Tuning an antibody against Photosystem I subunit IV

The target is cyanobacterial Photosystem I reaction center subunit IV: MAIQRGAKVRVLRKESYWYRDVGTVAAVDTSGILYPVIVRFDKINYYNINTNNFREDELEVVEEPKPKAKASS

The starting antibody Fv, with heavy and light chains each numbered sequentially: VH: EVQLLESGPELVRLGASVKVSCKASGYTFTMHYMYWVKQSHGKSLEWIGYILPFDGQTSYNQKFKGKATLTVDKSSSTAFMHLNSLTSEDSAVYYCARATQGEGGYVYFDYWGQGTSVTVSS VL: DIVMTQAAPSVPVTPGESVSISCRSSKSLVDSYGYSALYWFLQRPGQSPQLLIYRVSSRASGVPDRFSGSGSGTAFTLRISKVEAEDVGVYYCMQVLDGQYTFGGGTKLDVK

Folding the sequences together gives this model.
Amino acid sequence: MAIQRGAKVRVLRKESYWYRDVGTVAAVDTSGILYPVIVRFDKINYYNINTNNFREDELEVVEEPKPKAKASS
Amino acid sequence: EVQLLESGPELVRLGASVKVSCKASGYTFTMHYMYWVKQSHGKSLEWIGYILPFDGQTSYNQKFKGKATLTVDKSSSTAFMHLNSLTSEDSAVYYCARATQGEGGYVYFDYWGQGTSVTVSS
Amino acid sequence: DIVMTQAAPSVPVTPGESVSISCRSSKSLVDSYGYSALYWFLQRPGQSPQLLIYRVSSRASGVPDRFSGSGSGTAFTLRISKVEAEDVGVYYCMQVLDGQYTFGGGTKLDVK
């Protein structure tokens, strides 16, 4: 199952600062790099940053991306 | 191959502003933080701040708040550092450096620009 | 603020010898996970800095085995075994703790 931008994901990487925290997928790179999925978190780490890059198998989708908000009815 | 190519030397007057560029190639520009570092002649290095090109998120060393402003142009894969109200203390070589995150969320600085010399004269 | 001190401003060495470069912090660099974000960089004459070591002892990609890092708490060492002429330059340590980035003053390796 392909992880999409905007999805809520739980971190399964045990050594991560954000292990088992839920973040939001900010970007998915398709160029073949080792860690293509950028996830953004509410917490900042000791480096004063709040993102990290992951493989898809290090993430569990807990909520699919929300549809774009309606502009009108 | 990853390259960071900075703009050429700048000779600028006291009180003026300067904008240094750092053009990235060989990697996905939006996926990595870009850090900026100052090296004054005969002195050690100082971190200025960083920018994440994806959304423009920045953080600054408190010493450089109000002095430096970091921006990016995603379409040209270029990071910029703007220095305002220049004084002689701003004369230095300025580096951009790509920061890559490891599995534990730690950061390492694997590629550096060649440096931009800024000289502030009266 | 954390102060990073490299007590030796320069160290002479003959090719083939081993050398150690020291770096001390004014405060323990151990984070709440037991790790220290301690880096070593080499700046060769006329060049930009090059990453050698991160996380105290992990070598960056392409860095030869003759470079090794060690230490903990407030005291850290870069060891260079079998020094080569190309190792000439200034070695800087750097720390990150609580979002603060601080470099040491540098140690010049003067290769004869």

Every structure and binding outcome here comes from computation rather than measurement.

Heavy S59 hydrogen-bonds to target N48, and light Y101 to the backbone of target Y47. Is the heavy S59D, light Y101L mutant affinity-enhancing, affinity-reducing or neutral?

Prediction: Affinity-reducing, so the starting design remains the incumbent, the best so far. The mutant cannot be placed reliably, leaving its contacts unknown, though leucine lacks the hydroxyl that tyrosine offers.

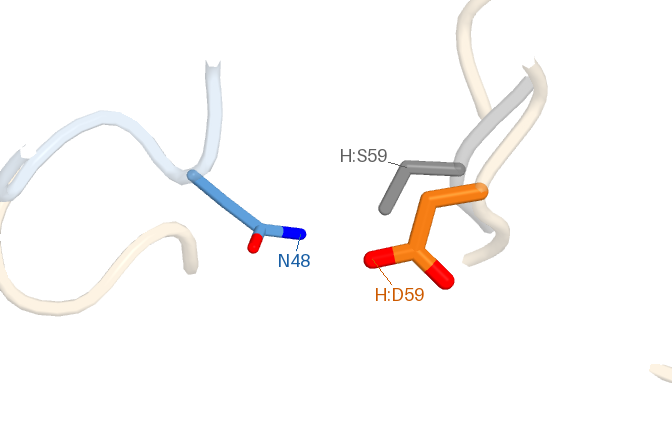
Heavy S59D is overlaid on the earlier pose near target N48, with the old side chain gray, the new orange and the target blue. Each close-up shows one of several predicted models, with close polar atoms joined by dashes; only those that persist from model to model count as bonds in the text.

Heavy T28, in CDR-H1, hydrogen-bonds to target D29, while light Y33, in CDR-L1, rests against target Y17. Would heavy T28S with light Y33F hurt the antibody's grip?

Prediction: No, it would improve it, and this mutant becomes the incumbent. Serine keeps the bond and touches target I33, while phenylalanine meets both target Y17 and Y46. That aromatic patch may prefer a nonpolar ring, but either substitution could be responsible.

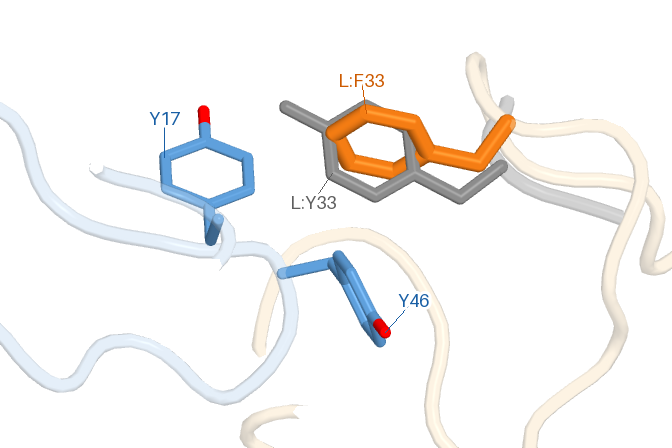
Light Y33F is shown with target Y17 and Y46.

Heavy F54, in CDR-H2, lies against target A26, A27 and I38. In CDR-H3, heavy G104 grazes target E15 and heavy V107 touches target Y47. If heavy F54V, G104S and V107L were made, would binding suffer?

Prediction: No, it would improve greatly, and all three carry forward. Valine retains only I38, and serine brushes target E15, S16, Y17 and Y46. Leucine spans target Y47 and I49, its backbone bonding to Y47. Its longer reach plausibly fills that hydrophobic site better, though its share of the gain is unknown.

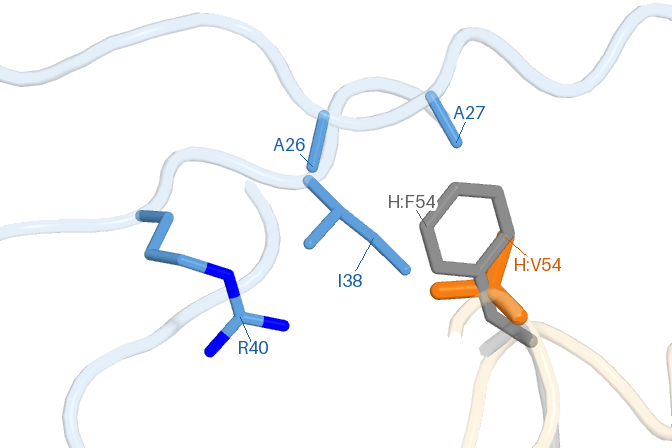
Heavy F54V is shown with target A26, A27, I38 and R40.

In CDR-L3, light G99 bonds backbone to backbone with target Y46, and light Y101 both touches and bonds to target Y47. Is there any binding benefit from light G99R with Y101P?

Prediction: None, the pair is a liability. Arginine rests on target N48, proline makes no lasting contact, and both bonds vanish. Trading flexible glycine away and adding rigid proline may reshape the loop.

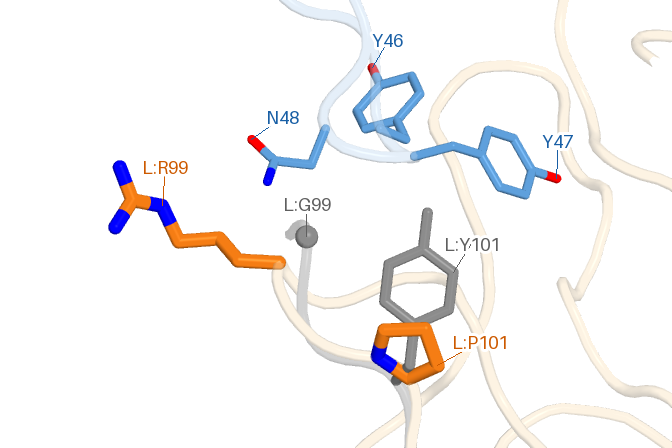
Light G99R and Y101P are shown with target Y46, Y47 and N48.

Heavy Y50, in CDR-H2, bonds to the backbone of target N48 and leans on target I49, while light Y101 holds target Y47. How would you classify heavy Y50M with light Y101D?

Prediction: Affinity-reducing. Methionine keeps I49 but loses the bond, and aspartate finds no stable partner. Light D31 gains a bond to target Y47 as light Y39 and heavy L107 lose theirs. Both tyrosines probably matter for placing a donor beside the target's backbone.

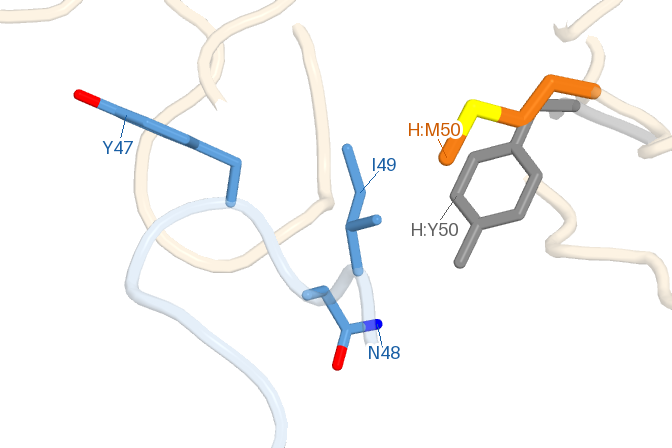
Heavy Y50M is shown with target Y47, N48 and I49.

Heavy Q101, in CDR-H3, bonds to the backbone of target T51 and touches target N52. Heavy Y106 contacts target Y47, and light F33 contacts target Y17 and Y46. Would heavy Q101G, heavy Y106R and light F33D weaken the hold?

Prediction: Yes, severely. Arginine and aspartate each bond to target Y46, but glycine loses glutamine's contacts and light 33 leaves Y17. New polar bonds apparently cannot repay those losses, perhaps because charges sit poorly among aromatic rings.

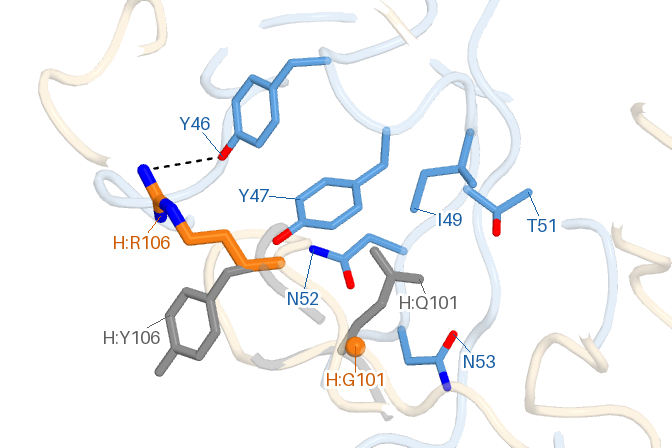
Heavy Y106R and Q101G are shown with target Y46, Y47, I49, T51, N52 and N53.

Heavy S28 bonds to target D29 and S31, heavy L52 in CDR-H2 touches target T51, and heavy Y106 meets target Y47. With heavy S28R, L52D and Y106D, would binding suffer?

Prediction: Yes, badly, despite salt bridges from heavy R28 to target D29 and heavy D52 to target R40. Heavy D106 still touches Y47, but heavy Q57 loses its bond to target N50. Stripping water from two new carboxylates may cost more than the bridges return.

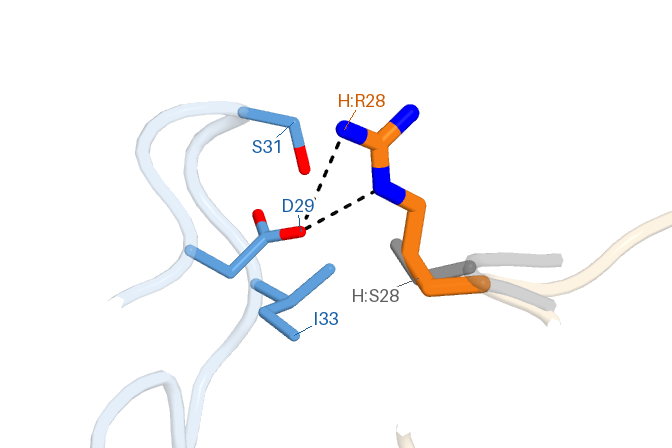
Heavy S28R is shown with target D29, S31 and I33.

Heavy S59, in CDR-H2, bonds to target N48, and heavy Y106 lies on target Y47. Does heavy S59R with Y106N bring any benefit?

Prediction: No benefit, no harm, so the incumbent stays. Arginine touches N48 without bonding, and asparagine still meets Y47. Neither the serine's bond nor the ring seems essential, and the earlier trouble at heavy 106 may reflect charge or the accompanying substitutions.

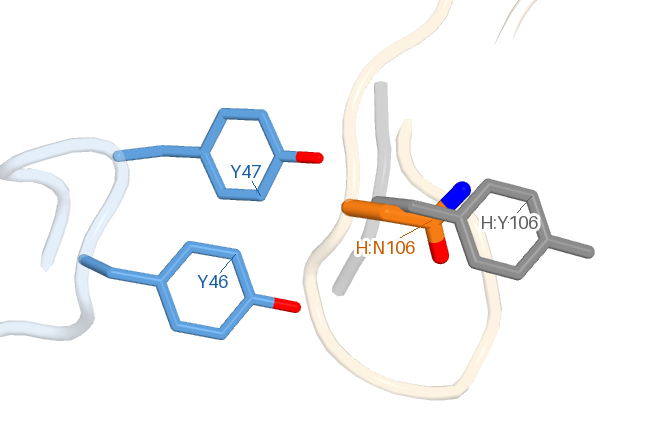
Heavy Y106N is shown with target Y46 and Y47.

Heavy Y50 engages target N48 and I49. In CDR-H3, the backbones of heavy G102 and E103 bond to target N52 and R13 respectively, and E103 also bonds to target Y35 while sitting near acidic target E15 and E58. Does heavy Y50V, G102L, E103T enhance affinity, reduce it or leave it alone?

Prediction: It reduces affinity. Threonine removes the like charge and bonds to E15, but valine and leucine make only glancing contacts. The loss of all four original hydrogen bonds likely outweighs any electrostatic relief.

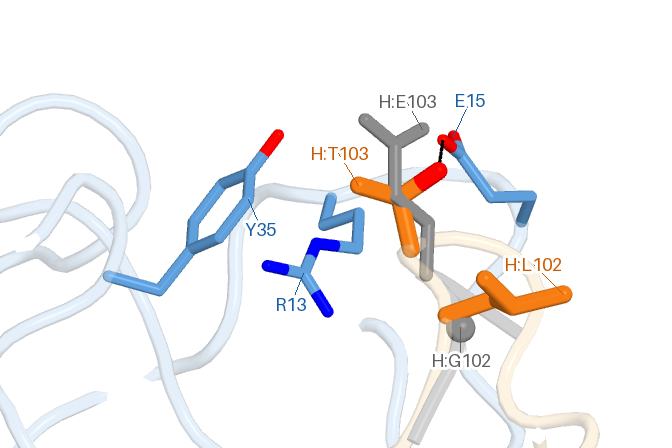
Heavy E103T and G102L are shown with target R13, E15 and Y35.

Heavy S28 bonds to target D29 and S31, heavy Y50 engages target N48 and I49, and light D98 in CDR-L3 skims target Y46. Would heavy S28R, heavy Y50K and light D98V loosen the grip?

Prediction: No, binding should hold steady, and the incumbent is kept. Arginine again bridges to D29, so it was probably not the main culprit before. Valine takes over light G99's backbone bond to Y46. Lysine preserves the N48 bond that methionine and valine lost at heavy 50, suggesting that a donor matters more there than a ring.

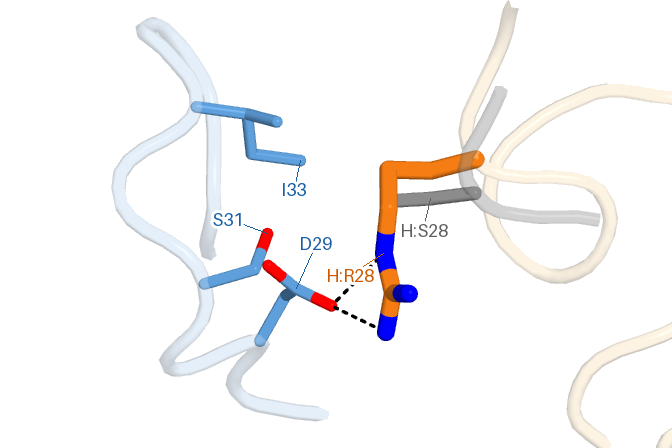
Heavy S28R is shown with target D29, S31 and I33.

Heavy Q57, in CDR-H2, bonds to target R40 and N50. Heavy L107 touches target Y47 and I49, its backbone bonding to Y47. Would binding suffer under heavy Q57E and L107I?

Prediction: Yes, it would. Glutamate touches R40 without a salt bridge, and both of glutamine's bonds go. Isoleucine keeps the packing, but its backbone and light Y39 no longer bond to Y47. The missing amide donor or isoleucine's earlier branching could be to blame.

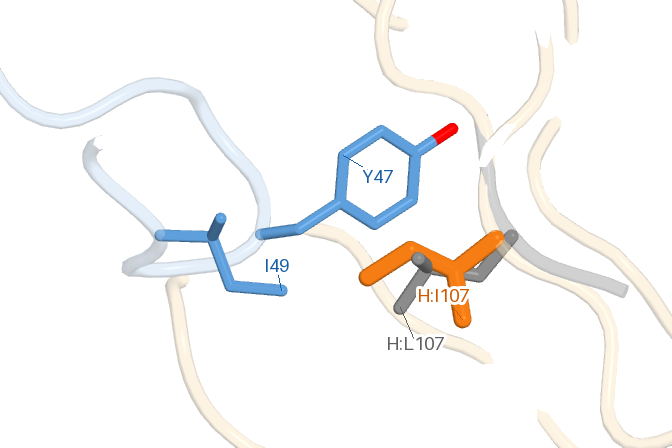
Heavy L107I is shown with target Y47 and I49.

Heavy E103 bonds to target R13 and Y35 near the like charges of target E15 and E58, while heavy Y108, also in CDR-H3, has no persistent target contact. Is anything gained from heavy E103K with Y108I?

Prediction: Yes, binding benefits, and this is the new incumbent. Lysine lies against R13 and E15, its backbone bonding to R13 and target N52, and heavy S104 gains a backbone bond to target Y17. Relief of acidic repulsion may help, although the Y35 bond goes and lysine nears positive target R55. Isoleucine stays clear of the target but could act indirectly.

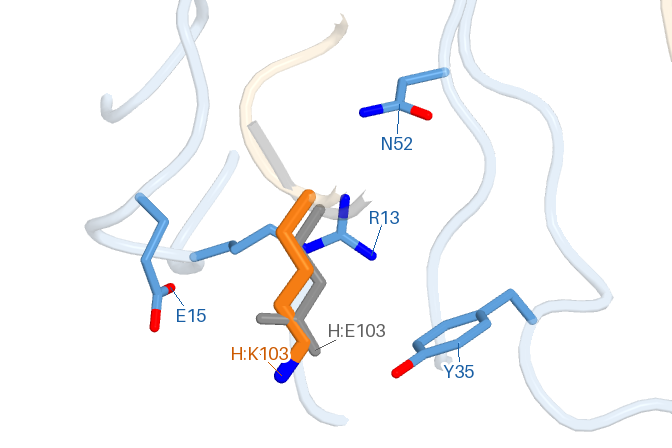
Heavy E103K is shown with target R13, E15, Y35 and N52.

Heavy D55, in CDR-H2, forms a salt bridge with target R40, and light R55, in CDR-L2, only brushes target Y47. Is heavy D55L with light R55A enhancing, reducing or neutral for affinity?

Prediction: Strongly affinity-reducing. Leucine touches target A26 instead, and alanine has no steady partner. Leaving R40 without its countercharge is the likeliest cause, though light R55 might also support nearby loops.

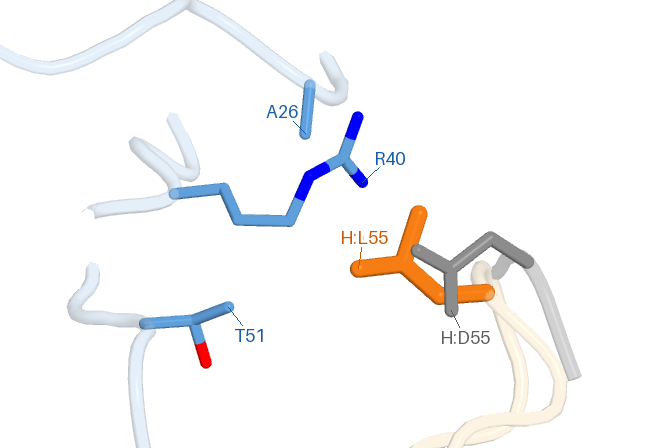
Heavy D55L is shown with target A26, R40 and T51.

Heavy Q101 engages target I49, T51 and N52, the backbone of heavy G105 bonds to target N45, and light Y101 holds target Y47. Would heavy Q101Y, heavy G105Q and light Y101G hurt the grip?

Prediction: Yes, it would weaken sharply. The new tyrosine bonds to N45 rather than T51, the new glutamine touches target Y46, and glycine leaves Y47. Heavy K103 gains a salt bridge to target E15, but the lost bonds to the target's backbone probably count for more.

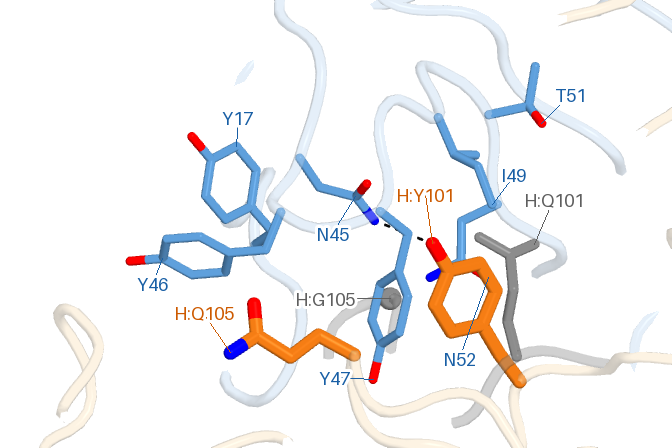
Heavy Q101Y and G105Q are shown with target Y17, N45, Y46, Y47, I49, T51 and N52.

Heavy Y33, in CDR-H1, touches target I49 and bonds to target T51, while heavy L107 spans target Y47 and I49. If heavy Y33H and L107F were made, would binding suffer?

Prediction: No, it would stay about level, and the incumbent stands. Histidine just grazes T51, phenylalanine keeps only I49, and heavy Y50 and Q101 lose contact with I49. The contacts do not explain this tolerance.

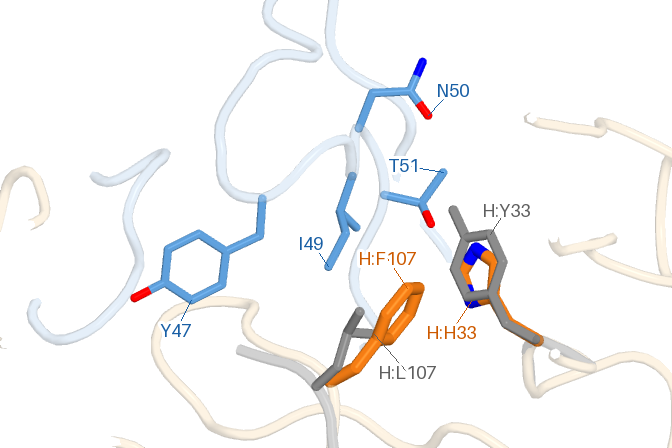
Heavy Y33H and L107F are shown with target Y47, I49, N50 and T51.

The best design, predicted to bind far better than the start, carries heavy T28S, F54V, E103K, G104S, V107L and Y108I with light Y33F: VH: EVQLLESGPELVRLGASVKVSCKASGYSFTMHYMYWVKQSHGKSLEWIGYILPVDGQTSYNQKFKGKATLTVDKSSSTAFMHLNSLTSEDSAVYYCARATQGKSGYLIFDYWGQGTSVTVSS VL: DIVMTQAAPSVPVTPGESVSISCRSSKSLVDSFGYSALYWFLQRPGQSPQLLIYRVSSRASGVPDRFSGSGSGTAFTLRISKVEAEDVGVYYCMQVLDGQYTFGGGTKLDVK

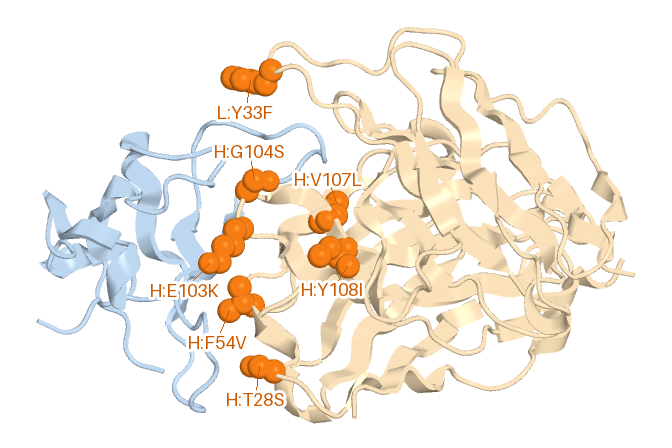
The final complex shows the target in pale blue, the antibody in pale orange and the changed side chains as orange spheres.

The predictions favor a binder that surrounds target Y46, Y47 and I49 with nonpolar side chains while bonding to the nearby backbone. That means phenylalanine at light 33, leucine at heavy 107, tyrosine at light 101, a long donor at heavy 50 and glutamine at heavy 101. They also favor aspartate at heavy 55 facing target R40, glutamine at heavy 57 bonding to target N50, and lysine at heavy 103 beside target E15. Heavy 28, 33, 59 and 106 appear more forgiving.

Because substitutions always came in groups, these preferences are inferences. Still, every mutant that replaces light Y101 or heavy Q101, or introduces an acidic residue, is predicted to bind worse. The models argue against those moves, and against giving up established bonds for a new salt bridge.